A nanobody against a putative heavy-metal-binding protein from Paenibacillaceae

Met61 is the most distinctive residue of the site: a greasy, flexible side chain on a target helix, set among charged and polar neighbors. Around it lie the target's Asn54, Val57, Gln58 and Arg62, an acidic loop containing Glu16 and Asp18, and an edge formed by Asp66, Lys92 and Phe93. The target is a putative heavy-metal-binding protein from Paenibacillaceae, and the sequence may be one domain of it.

Target sequence: MALFGKKEKQEEVQQELDMLVTTTENIGRPYEVLGLVTAKTRKTIDFDYETTTNELVQRAMRIEADAIVGFKYEISNTGSITDIIAYGTAVKFK

The binder is a nanobody, which meets its target mainly through three loops. Residues are numbered straight along each chain, not by an antibody scheme.

Starting binder: QVQLVESGGALVQPGGSLRLSCAASGFTVSLNLMRWYRQAPGKEREWVAGMTGRTGITSYEDSVKGRFTISRDDARNTVYLQMNSLKPEDTAVYYCNVVLEGDYWGQGTQVTVSS

Here is the predicted structure of the unmutated complex.
């Protein structure tokens, strides 16, 4: 049940991340690398990748990125503490 | 033809409020990354706020966070910047921007905050 909801949630997140965020580095147009962007949130009950991804996008916008390429999540568990870390390369289109 | 037309700039006293509008044509606002920039005399243009297309995620430069709000009206294909608690350092020409196959800019609207 949670896996199916998670899959649907991931698909919705992909649509919400349209041209600003992609897991690949090839986006079919030239770009300049601005640098690494990262965001971390802590979850206690439900994993909410959307919150972490939204923060990443906000940080990329502050450095005037047009997109994030090479997007990834990492999950860090220490005891009862779960951190969701999102990161990627902020880029500016040429 | 892509066109952005800013309006709503005015002279206001410190502490006042203004709402800027950016009427867009030639593309759909709600599908694109929309941004507000400003340029004060003798300074480089600086990013103020942005809003992603489909998801509507907003982000703000630190000095305006909590005072300015970017929003949009999809039916009117228009982006807004609500500016509250205005300060003299907010004085600038404000520009709307969209990233399509390249950057597109409006001609700007002047905001002056002066006692």
């Amino acid at each position: 049940m949670a896996l199916f909801g998670k899959k649907e949630k991931q698909e919705e997140v992909q649509q919400e991340l349209d041209m600003l965020v992609t897991t690949t580095e090839n986006i079919g147009r030239p770009y300049e690398v601005l640098g690494l962007v990262t965001a971390k949130t802590r979850k206690t009950i439900d994993f909410d990748y959307e919150t972490t991804t939204n923060e990443l996008v906000q940080r990329a916008m502050r450095i005037e990125a047009d997109a994030i390429v090479g997007f990834k999540y990492e999950i860090s568990n220490t005891g009862s503490i779960t951190d969701i870390i999102a990161y990627g390369t902020a880029v500016k289109f040429k | 033809q892509v066109q952005l037309v800013e309006s709503g700039g005015a002279l206001v006293q410190p502490g006042g409020s203004l709402r800027l509008s950016c009427a867009a044509s030639g593309f759909t606002v709600s599908l694109n990354l929309m941004r507000w920039y400003r340029q004060a005399p003798g300074k480089e243009r600086e990013w103020v706020a942005g809003m992603t297309g489909r998801t509507g995620i907003t982000s703000y430069e630190d000095s305006v966070k909590g005072r300015f709000t970017i929003s949009r009206d999809d039916a009117r294909n228009t982006v807004y910047l609500q500016m509250n608690s205005l300060k003299p350092e907010d004085t600038a020409v404000y520009y709307c921007n969209v990233v399509l196959e390249g950057d597109y800019w409006g001609q700007g609207t002047q905001v002056t905050v002066s006692s």

Every structure and every outcome here was computed, coming from a model's judgment of the interface and not from a measurement. In the starting model, the binder's Leu33, Trp47, Thr52 and Ser59 surrounded Met61, Arg35 paired with Asp66, and Arg54 paired with Asp18. This was the first template; each design below was compared with the template of its moment.

The first design combined p.Gly50Glu and p.Gly53Lys in the second loop with p.Val99Arg in the third. The glycines came only marginally near the target's Met61 and Asp18, while Val99 lay against Asp66 and Phe93. The changes were predicted to render the binder far less sticky toward the target, and the template stayed. The model offered no reliable placement, so no new contacts can be read. Arginine is a poorer partner than valine for greasy Phe93, which may have contributed, but the three changes cannot be separated.

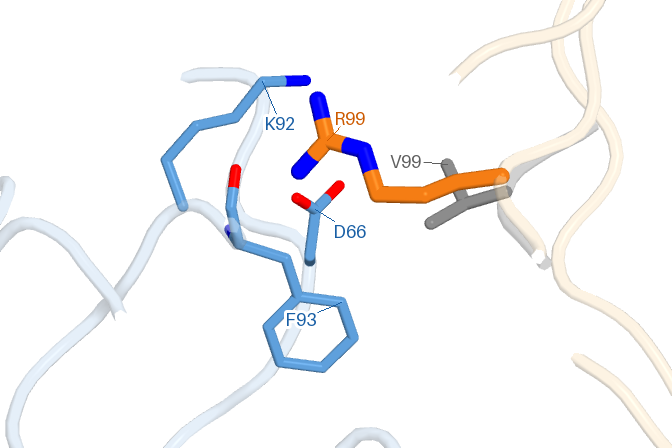
Binder change p.Val99Arg, old side chain gray and new one orange, laid onto the earlier pose beside the target's Asp66, Lys92 and Phe93 in blue. Each close-up shows one of several predicted models, with close polar atoms joined by dashes; the description keeps to bonds found in a majority of the models.

The next design carried p.Leu31Asn, p.Arg35Glu and p.Arg54Glu. Leu31 had only grazed Asp18; Arg35 formed a salt bridge with Asp66, close to Lys92; Arg54 formed another with Asp18, plus a backbone hydrogen bond. Against the template, this design was computed to be much weaker, and it was set aside. No dependable pose emerged. Two glutamates facing target aspartates would be expected to repel them, though the share of each change is unknown.

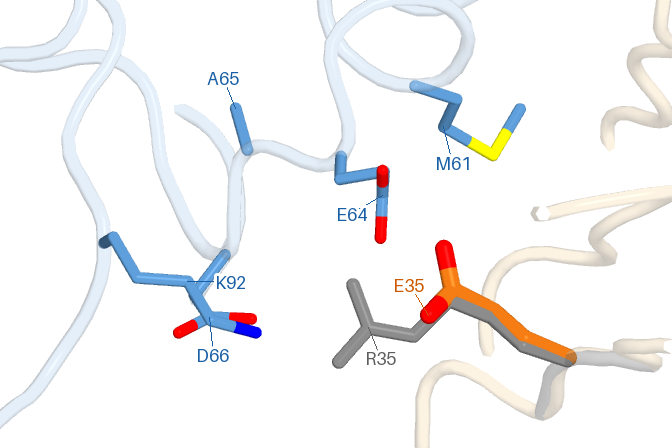
Binder change p.Arg35Glu laid onto the earlier pose, near the target's Met61, Glu64, Ala65, Asp66 and Lys92.

Then came p.Gly50Pro, p.Arg54Glu and p.Thr55Ser, all in the second loop. Gly50 sat at the margin of Met61, Arg54 held Asp18, and Thr55 lightly approached Glu16 and Leu17. This variant was predicted to lose a great deal of affinity, and the template was kept. Again the model could not settle on a complex. The reversed charge at position 54 is a plausible contributor, not a proven one.

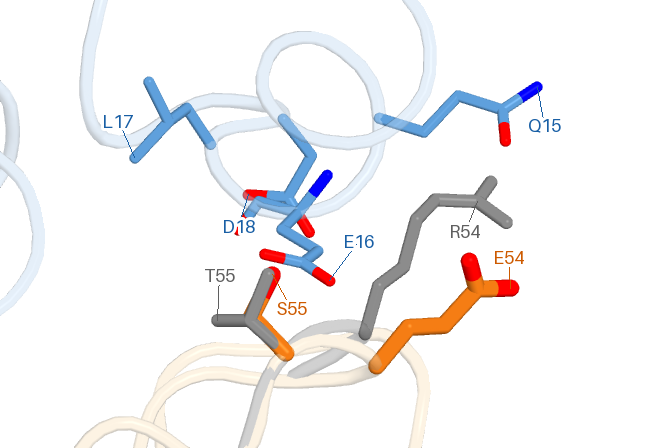
Binder changes p.Arg54Glu and p.Thr55Ser laid onto the earlier pose, near the target's Gln15, Glu16, Leu17 and Asp18.

Another design joined p.Thr28Arg, p.Arg54Lys and p.Val99His. Thr28 had no steady contact, Arg54 held Asp18, and Val99 touched Asp66 and Phe93. The variant was predicted to bind about as tightly as the template, which therefore remained. Lys54 kept its backbone hydrogen bond and its contact with Asp18, His99 still lay on Phe93, and Arg28 found no steady partner. Lysine keeps arginine's positive charge, which probably helped position 54 tolerate the swap.

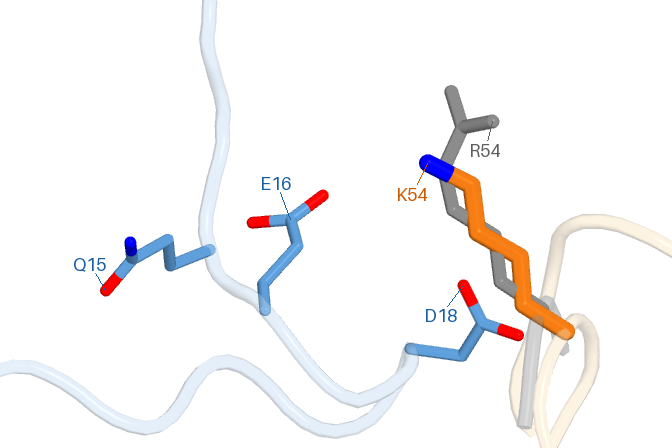
Binder change p.Arg54Lys near the target's Gln15, Glu16 and Asp18.

A single change followed, p.Ser59Val. Ser59, at the end of the second loop, rested on the target's Gln58 and Met61, and its side chain hydrogen-bonded to the backbone of Gln58. The change was predicted to confer strongly diminished binding to the target, so the template stood. No trustworthy pose was found. Valine is bulkier than serine, and the spot may have little room.

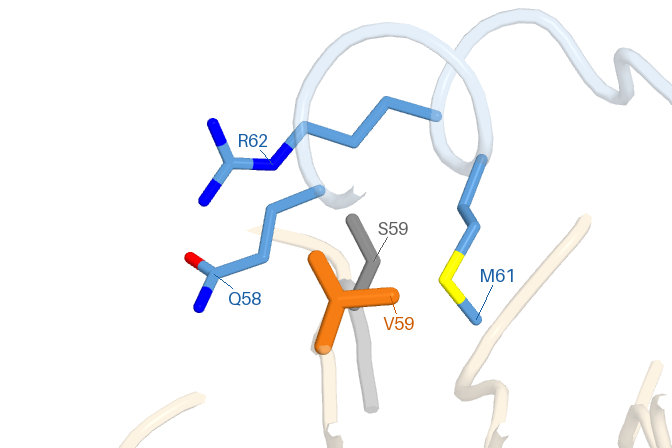
Binder change p.Ser59Val near the target's Gln58, Met61 and Arg62.

The same residue, with the same contacts to Gln58 and Met61, was next altered by p.Ser59Tyr. The model expected this binder to be far less sticky toward the target, and the serine was retained. The placement was once more unreliable. Tyrosine is much larger still, consistent with a limit on size here.

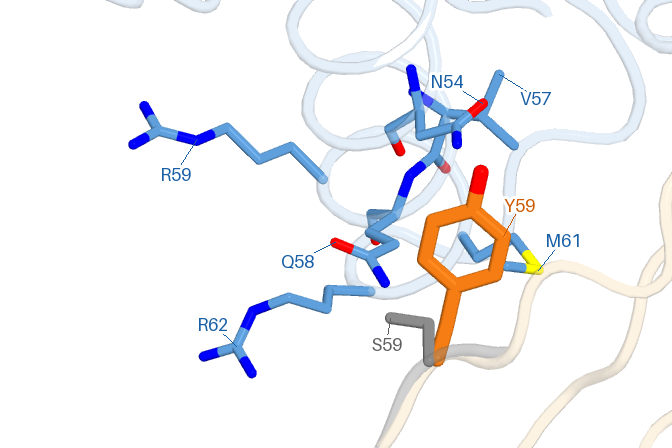
Binder change p.Ser59Tyr laid onto the earlier pose, near the target's Asn54, Val57, Gln58, Arg59, Met61 and Arg62.

The following design combined p.Leu31Arg, p.Ile57Val and p.Ser59Ala. Leu31 merely skirted Asp18, Ile57 lay on the target's Asn54, Val57 and Gln58, and Ser59 contacted Gln58 and Met61. Against the template, it was predicted to be stronger, and all three changes were carried forward. Arg31 formed a salt bridge with Glu16, the binder's Val57 also reached Met61, and Ala59 stayed on Gln58 and Met61 without the old hydrogen bond. The new opposite-charge pair likely helped, but the gain belongs to the set.

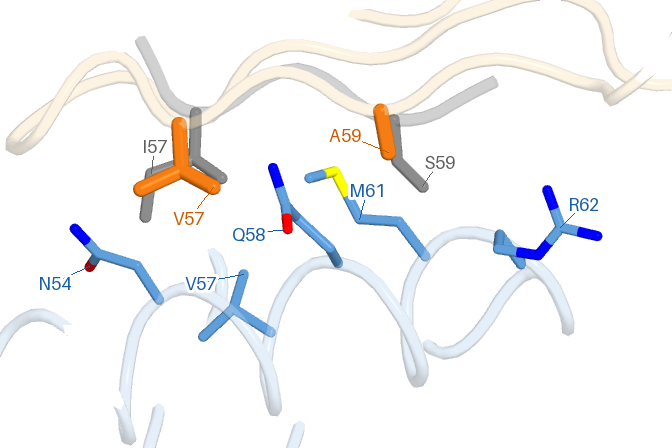
Binder changes p.Ile57Val and p.Ser59Ala near the target's Asn54, Val57, Gln58, Met61 and Arg62.

On this new template came p.Arg35Trp, p.Gly50Ser and p.Val57Pro. Arg35 paired with Asp66, Gly50 skimmed Met61, and the binder's Val57 touched Asn54, Val57, Gln58 and Met61 of the target. The variant was predicted to lose much of its affinity, and none of the changes was kept. No firm pose resulted. Tryptophan cannot replace arginine's charge opposite Asp66, one possible reason among three changes.

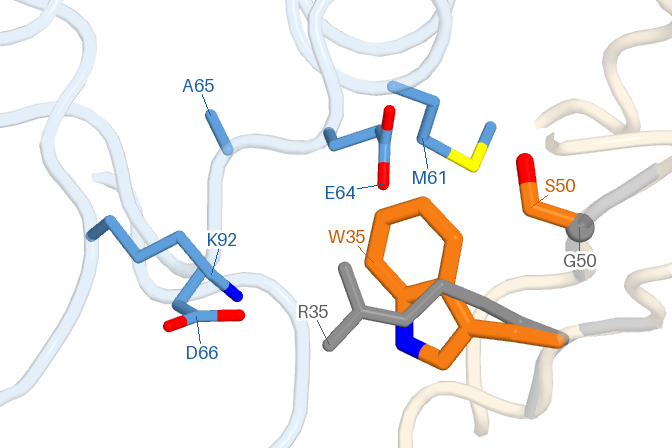
Binder changes p.Arg35Trp and p.Gly50Ser laid onto the earlier pose, near the target's Met61, Glu64, Ala65, Asp66 and Lys92.

Next were p.Thr52Trp, p.Val57Thr and p.Asp103Lys. Thr52 touched Met61, the binder's Val57 lay on the helix as before, and Asp103 had no steady contact. This variant was predicted to bind tighter than the template and replaced it. Trp52 spread over Met19, Val21, Thr53, Asn54 and Val57 of the target, with side-chain hydrogen bonds to Asp18 and the backbone of Met19. Thr57 hydrogen-bonded to Asn54, and Lys103 paired with Asp66. The large aromatic surface and the added positive charge both suit their surroundings, but their effects were not isolated.

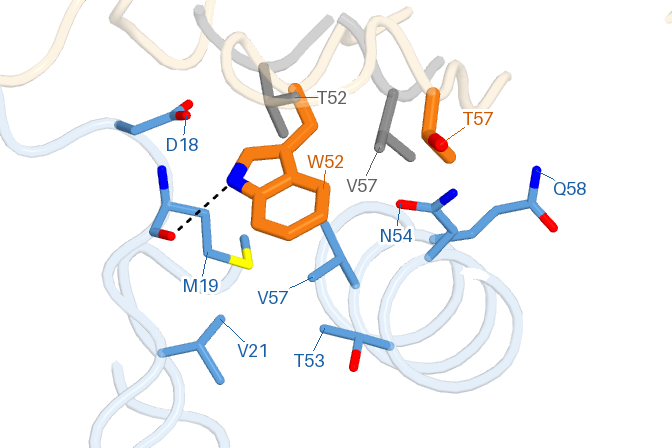
Binder changes p.Thr52Trp and p.Val57Thr near the target's Asp18, Met19, Val21, Thr53, Asn54, Val57 and Gln58.

A lone p.Gly53Val then altered the second loop, where Gly53 made a backbone hydrogen bond to Asp18. It was predicted to confer greatly diminished binding, and glycine stayed. Oddly, Val53 kept that bond and gained contact with Asp18, so the contacts do not explain the drop. The extra bulk may be unwelcome, but that is a guess.

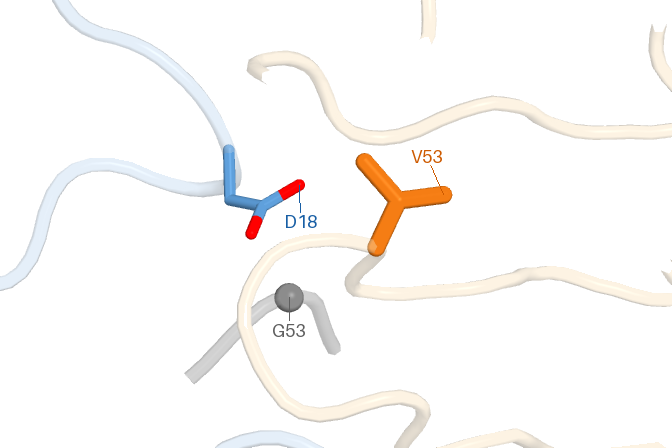
Binder change p.Gly53Val near the target's Asp18.

In the third loop, p.Glu101Thr was tried alone. Glu101 had come only loosely near the target's Arg29. The change was predicted to render the binder stickier toward the target, and it was carried forward. Thr101 made backbone hydrogen bonds to Gln14 and Arg29, and its side chain reached the backbone of Gln15. Nearby, Asn32 gained a hydrogen bond to Glu16, and Tyr104 one to Gln14. Removing a negative charge beside an acidic stretch, while keeping a polar group, probably favored this.

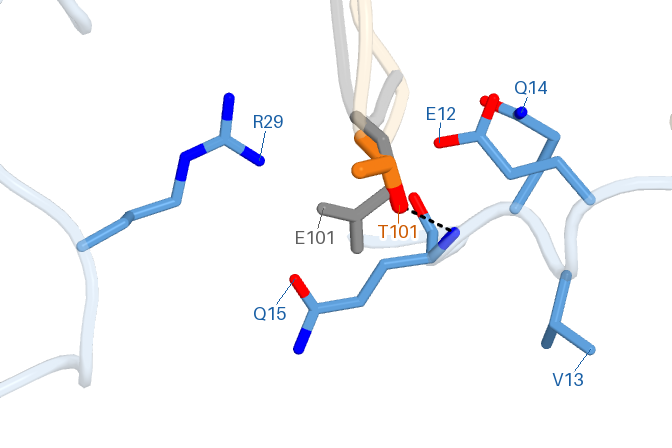
Binder change p.Glu101Thr near the target's Glu12, Val13, Gln14, Gln15 and Arg29.

Position 35 was then tested alone with p.Arg35Val. Arg35 paired with Asp66, and its side chain also hydrogen-bonded to the backbone of Ala65. Against the template, the variant was computed to be much weaker, and arginine was retained. The model gave no secure pose. Valine has neither the charge nor the polarity for those interactions, the likeliest explanation.

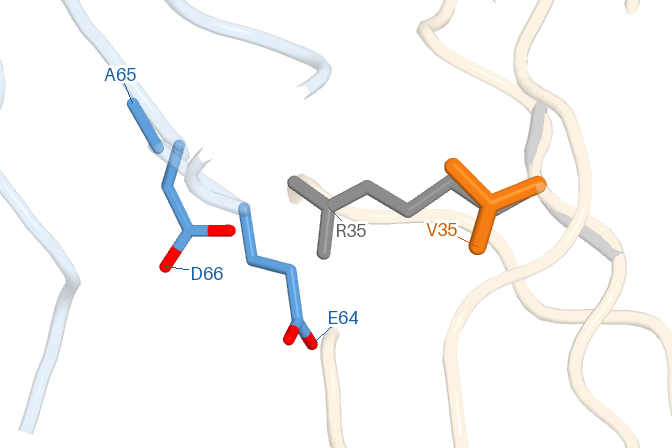
Binder change p.Arg35Val laid onto the earlier pose, near the target's Glu64, Ala65 and Asp66.

The next design held p.Thr55Ile, p.Thr101Val and p.Lys103Ser. Thr55 touched Glu50 and hydrogen-bonded to Asn54; Thr101 held Gln14, Gln15 and Arg29; Lys103 lay on Phe93 and hydrogen-bonded to its backbone. The variant was predicted to lose affinity heavily, and the template was unchanged. Ile55 only brushed Asn54, Val101 kept just the backbone bond to Arg29, and Ser103 lost steady contact. Lost polar interactions probably mattered, without showing which counted most.

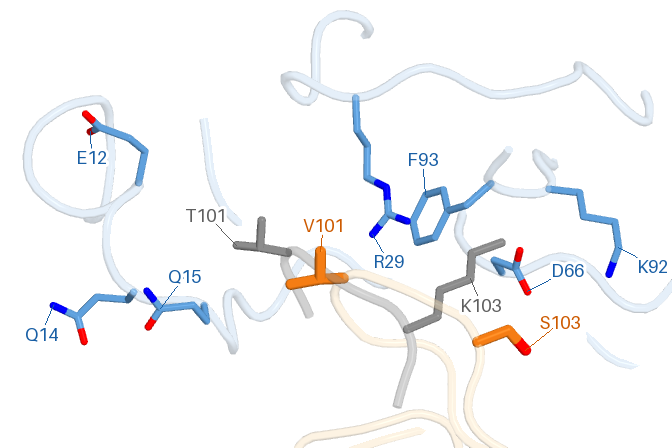
Binder changes p.Thr101Val and p.Lys103Ser near the target's Glu12, Gln14, Gln15, Arg29, Asp66, Lys92 and Phe93.

A further design brought together p.Leu33Phe, p.Thr55Ser and p.Val99Lys. Leu33 rested on Met19 and Met61 with a backbone bond to Asp18, Thr55 held Asn54, and Val99 lay on Asp66 and Phe93. It was predicted to bind far more weakly than the template, which was kept. No convincing pose appeared. Phenylalanine's extra size or lysine's charge beside Phe93 may be at fault; the design does not separate them.

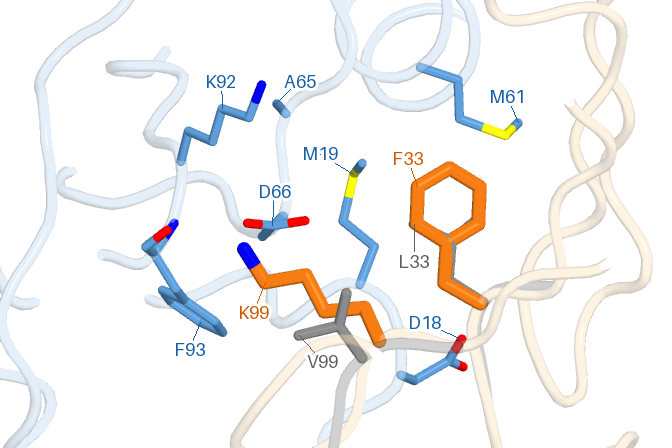
Binder changes p.Leu33Phe and p.Val99Lys laid onto the earlier pose, near the target's Asp18, Met19, Met61, Ala65, Asp66, Lys92 and Phe93.

Then p.Thr28Phe, p.Val99Asp and p.Thr101Ile were combined. Thr28 made a backbone hydrogen bond to Glu16, Val99 touched Asp66 and Phe93, and Thr101 held Gln14, Gln15 and Arg29. Together they were predicted to confer severely diminished binding, and all were dropped. Asp99 faced the like-charged Asp66, while Phe28 and Ile101 kept only faint contacts. Repulsion at Asp66 is a reasonable partial cause.

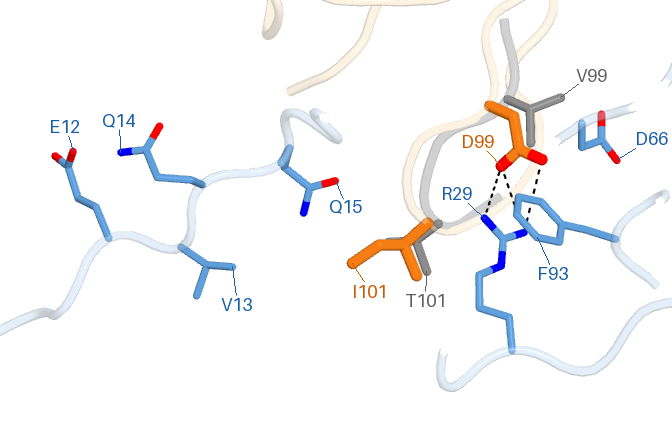
Binder changes p.Thr101Ile and p.Val99Asp near the target's Glu12, Val13, Gln14, Gln15, Arg29, Asp66 and Phe93.

The next set was p.Asn32His, p.Leu100Asp and p.Thr101Leu. Asn32 hydrogen-bonded to Glu16, Leu100 lay on Gln14 and Glu16, and Thr101 kept its polar contacts. The model predicted a binder far less sticky toward the target, and the template held. His32 reached the backbone of Leu17 and Asp100 paired with Arg29, but Leu101 lost nearly everything. Those gains evidently did not compensate, perhaps partly because leucine cannot hydrogen-bond through its side chain.

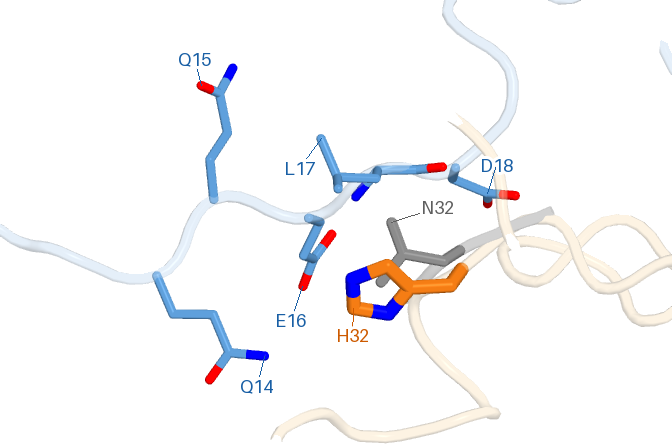
Binder change p.Asn32His near the target's Gln14, Gln15, Glu16, Leu17 and Asp18.

p.Gly102Arg stood alone, at a glycine that barely met Gln14. Against the template it was predicted to be equivalent, and glycine was kept. Arg102 formed a salt bridge with Glu12, but Lys103 lost its packing against Phe93 and came near the like-charged Lys92. The gain and the loss may have offset each other.

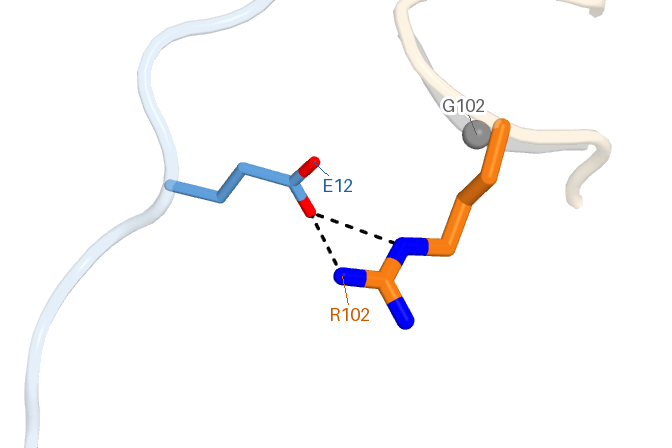
Binder change p.Gly102Arg near the target's Glu12.

Another design combined p.Asn32His, p.Ala59Leu and p.Tyr104Phe. Asn32 hydrogen-bonded to Glu16, Ala59 rested on Gln58 and Met61, and Tyr104 hydrogen-bonded to Gln14. The variant was predicted to lose affinity sharply, and it was rejected. The binder shifted on the target: Leu59 kept only Met61, Phe104 lost steady contact, and Arg31 lost its salt bridge with Glu16. Leucine's bulk may have contributed, though the changes were not separated.

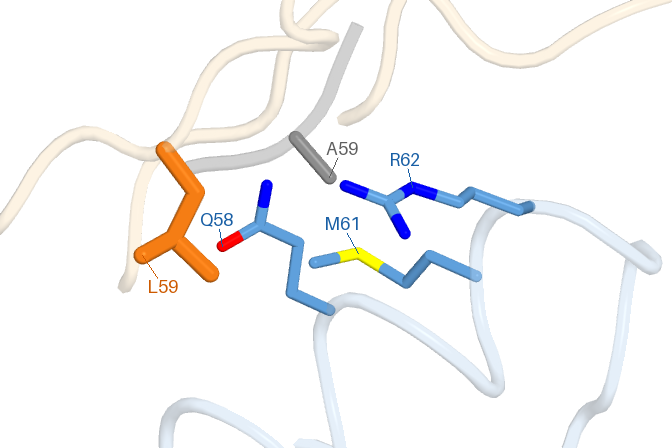
Binder change p.Ala59Leu near the target's Gln58, Met61 and Arg62.

p.Thr55Ser was also examined by itself, at the residue touching Glu50 and hydrogen-bonding to Asn54. The variant and the template were predicted to bind the same, so threonine remained. Ser55 kept the hydrogen bond to Asn54 but lost the packing. Both side chains carry a hydroxyl, which probably explains the tolerance.

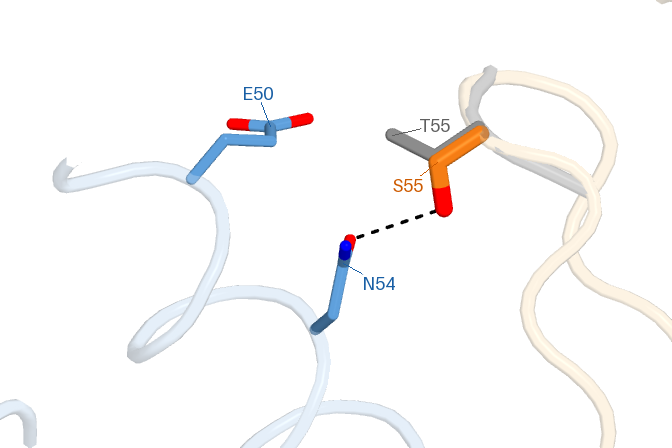
Binder change p.Thr55Ser near the target's Glu50 and Asn54.

The overall best was therefore the template formed by p.Glu101Thr, which also carried Arg31, Trp52, Thr57, Ala59 and Lys103. It was predicted to bind far better than the starting binder.

Final binder: QVQLVESGGALVQPGGSLRLSCAASGFTVSRNLMRWYRQAPGKEREWVAGMWGRTGTTAYEDSVKGRFTISRDDARNTVYLQMNSLKPEDTAVYYCNVVLTGKYWGQGTQVTVSS

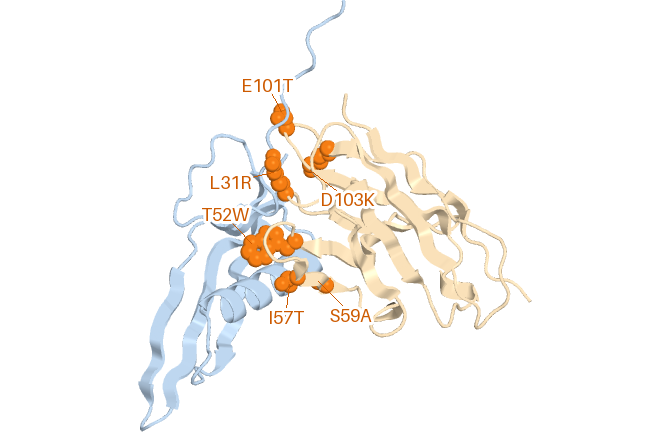
The whole final complex, target pale blue and binder pale orange, with side chains that differ from the start as orange spheres.

For this target, the predictions favor a binder that answers the acidic patches with positive charge and the helix around Met61 with close-fitting contacts. Position 35 wants arginine for Asp66: valine alone was strongly unfavorable, and glutamate and tryptophan appeared only in losing sets. Position 54 wants a positive side chain; lysine was tolerated in company, while glutamate appeared only in losing sets. Arg31 opposite Glu16 and Lys103 near Asp66 and Phe93 fit the same pattern, though each arrived with other changes.

Over the helix, the models favor a broad aromatic at position 52, threonine or valine at 57, and a small side chain at 59. Valine and tyrosine at 59 each failed alone, whereas alanine came in with a better set. Gly53 is best left alone, and Gly50 probably so, since its replacements were tested only in losing groups.

In the third loop, threonine at 101 has the clearest support, having improved the prediction alone; valine, isoleucine and leucine there all came in losing sets. Position 99 seems to want an uncharged side chain such as valine against Phe93: histidine was tolerated in company, but arginine, lysine and aspartate were not. Position 55 accepts threonine or serine, and 102 accepts arginine without benefit. Above all, avoid acidic side chains facing Asp18 or Asp66, bulk at 59, and the loss of polar groups that hold the target's Gln14, Gln15 and Asn54.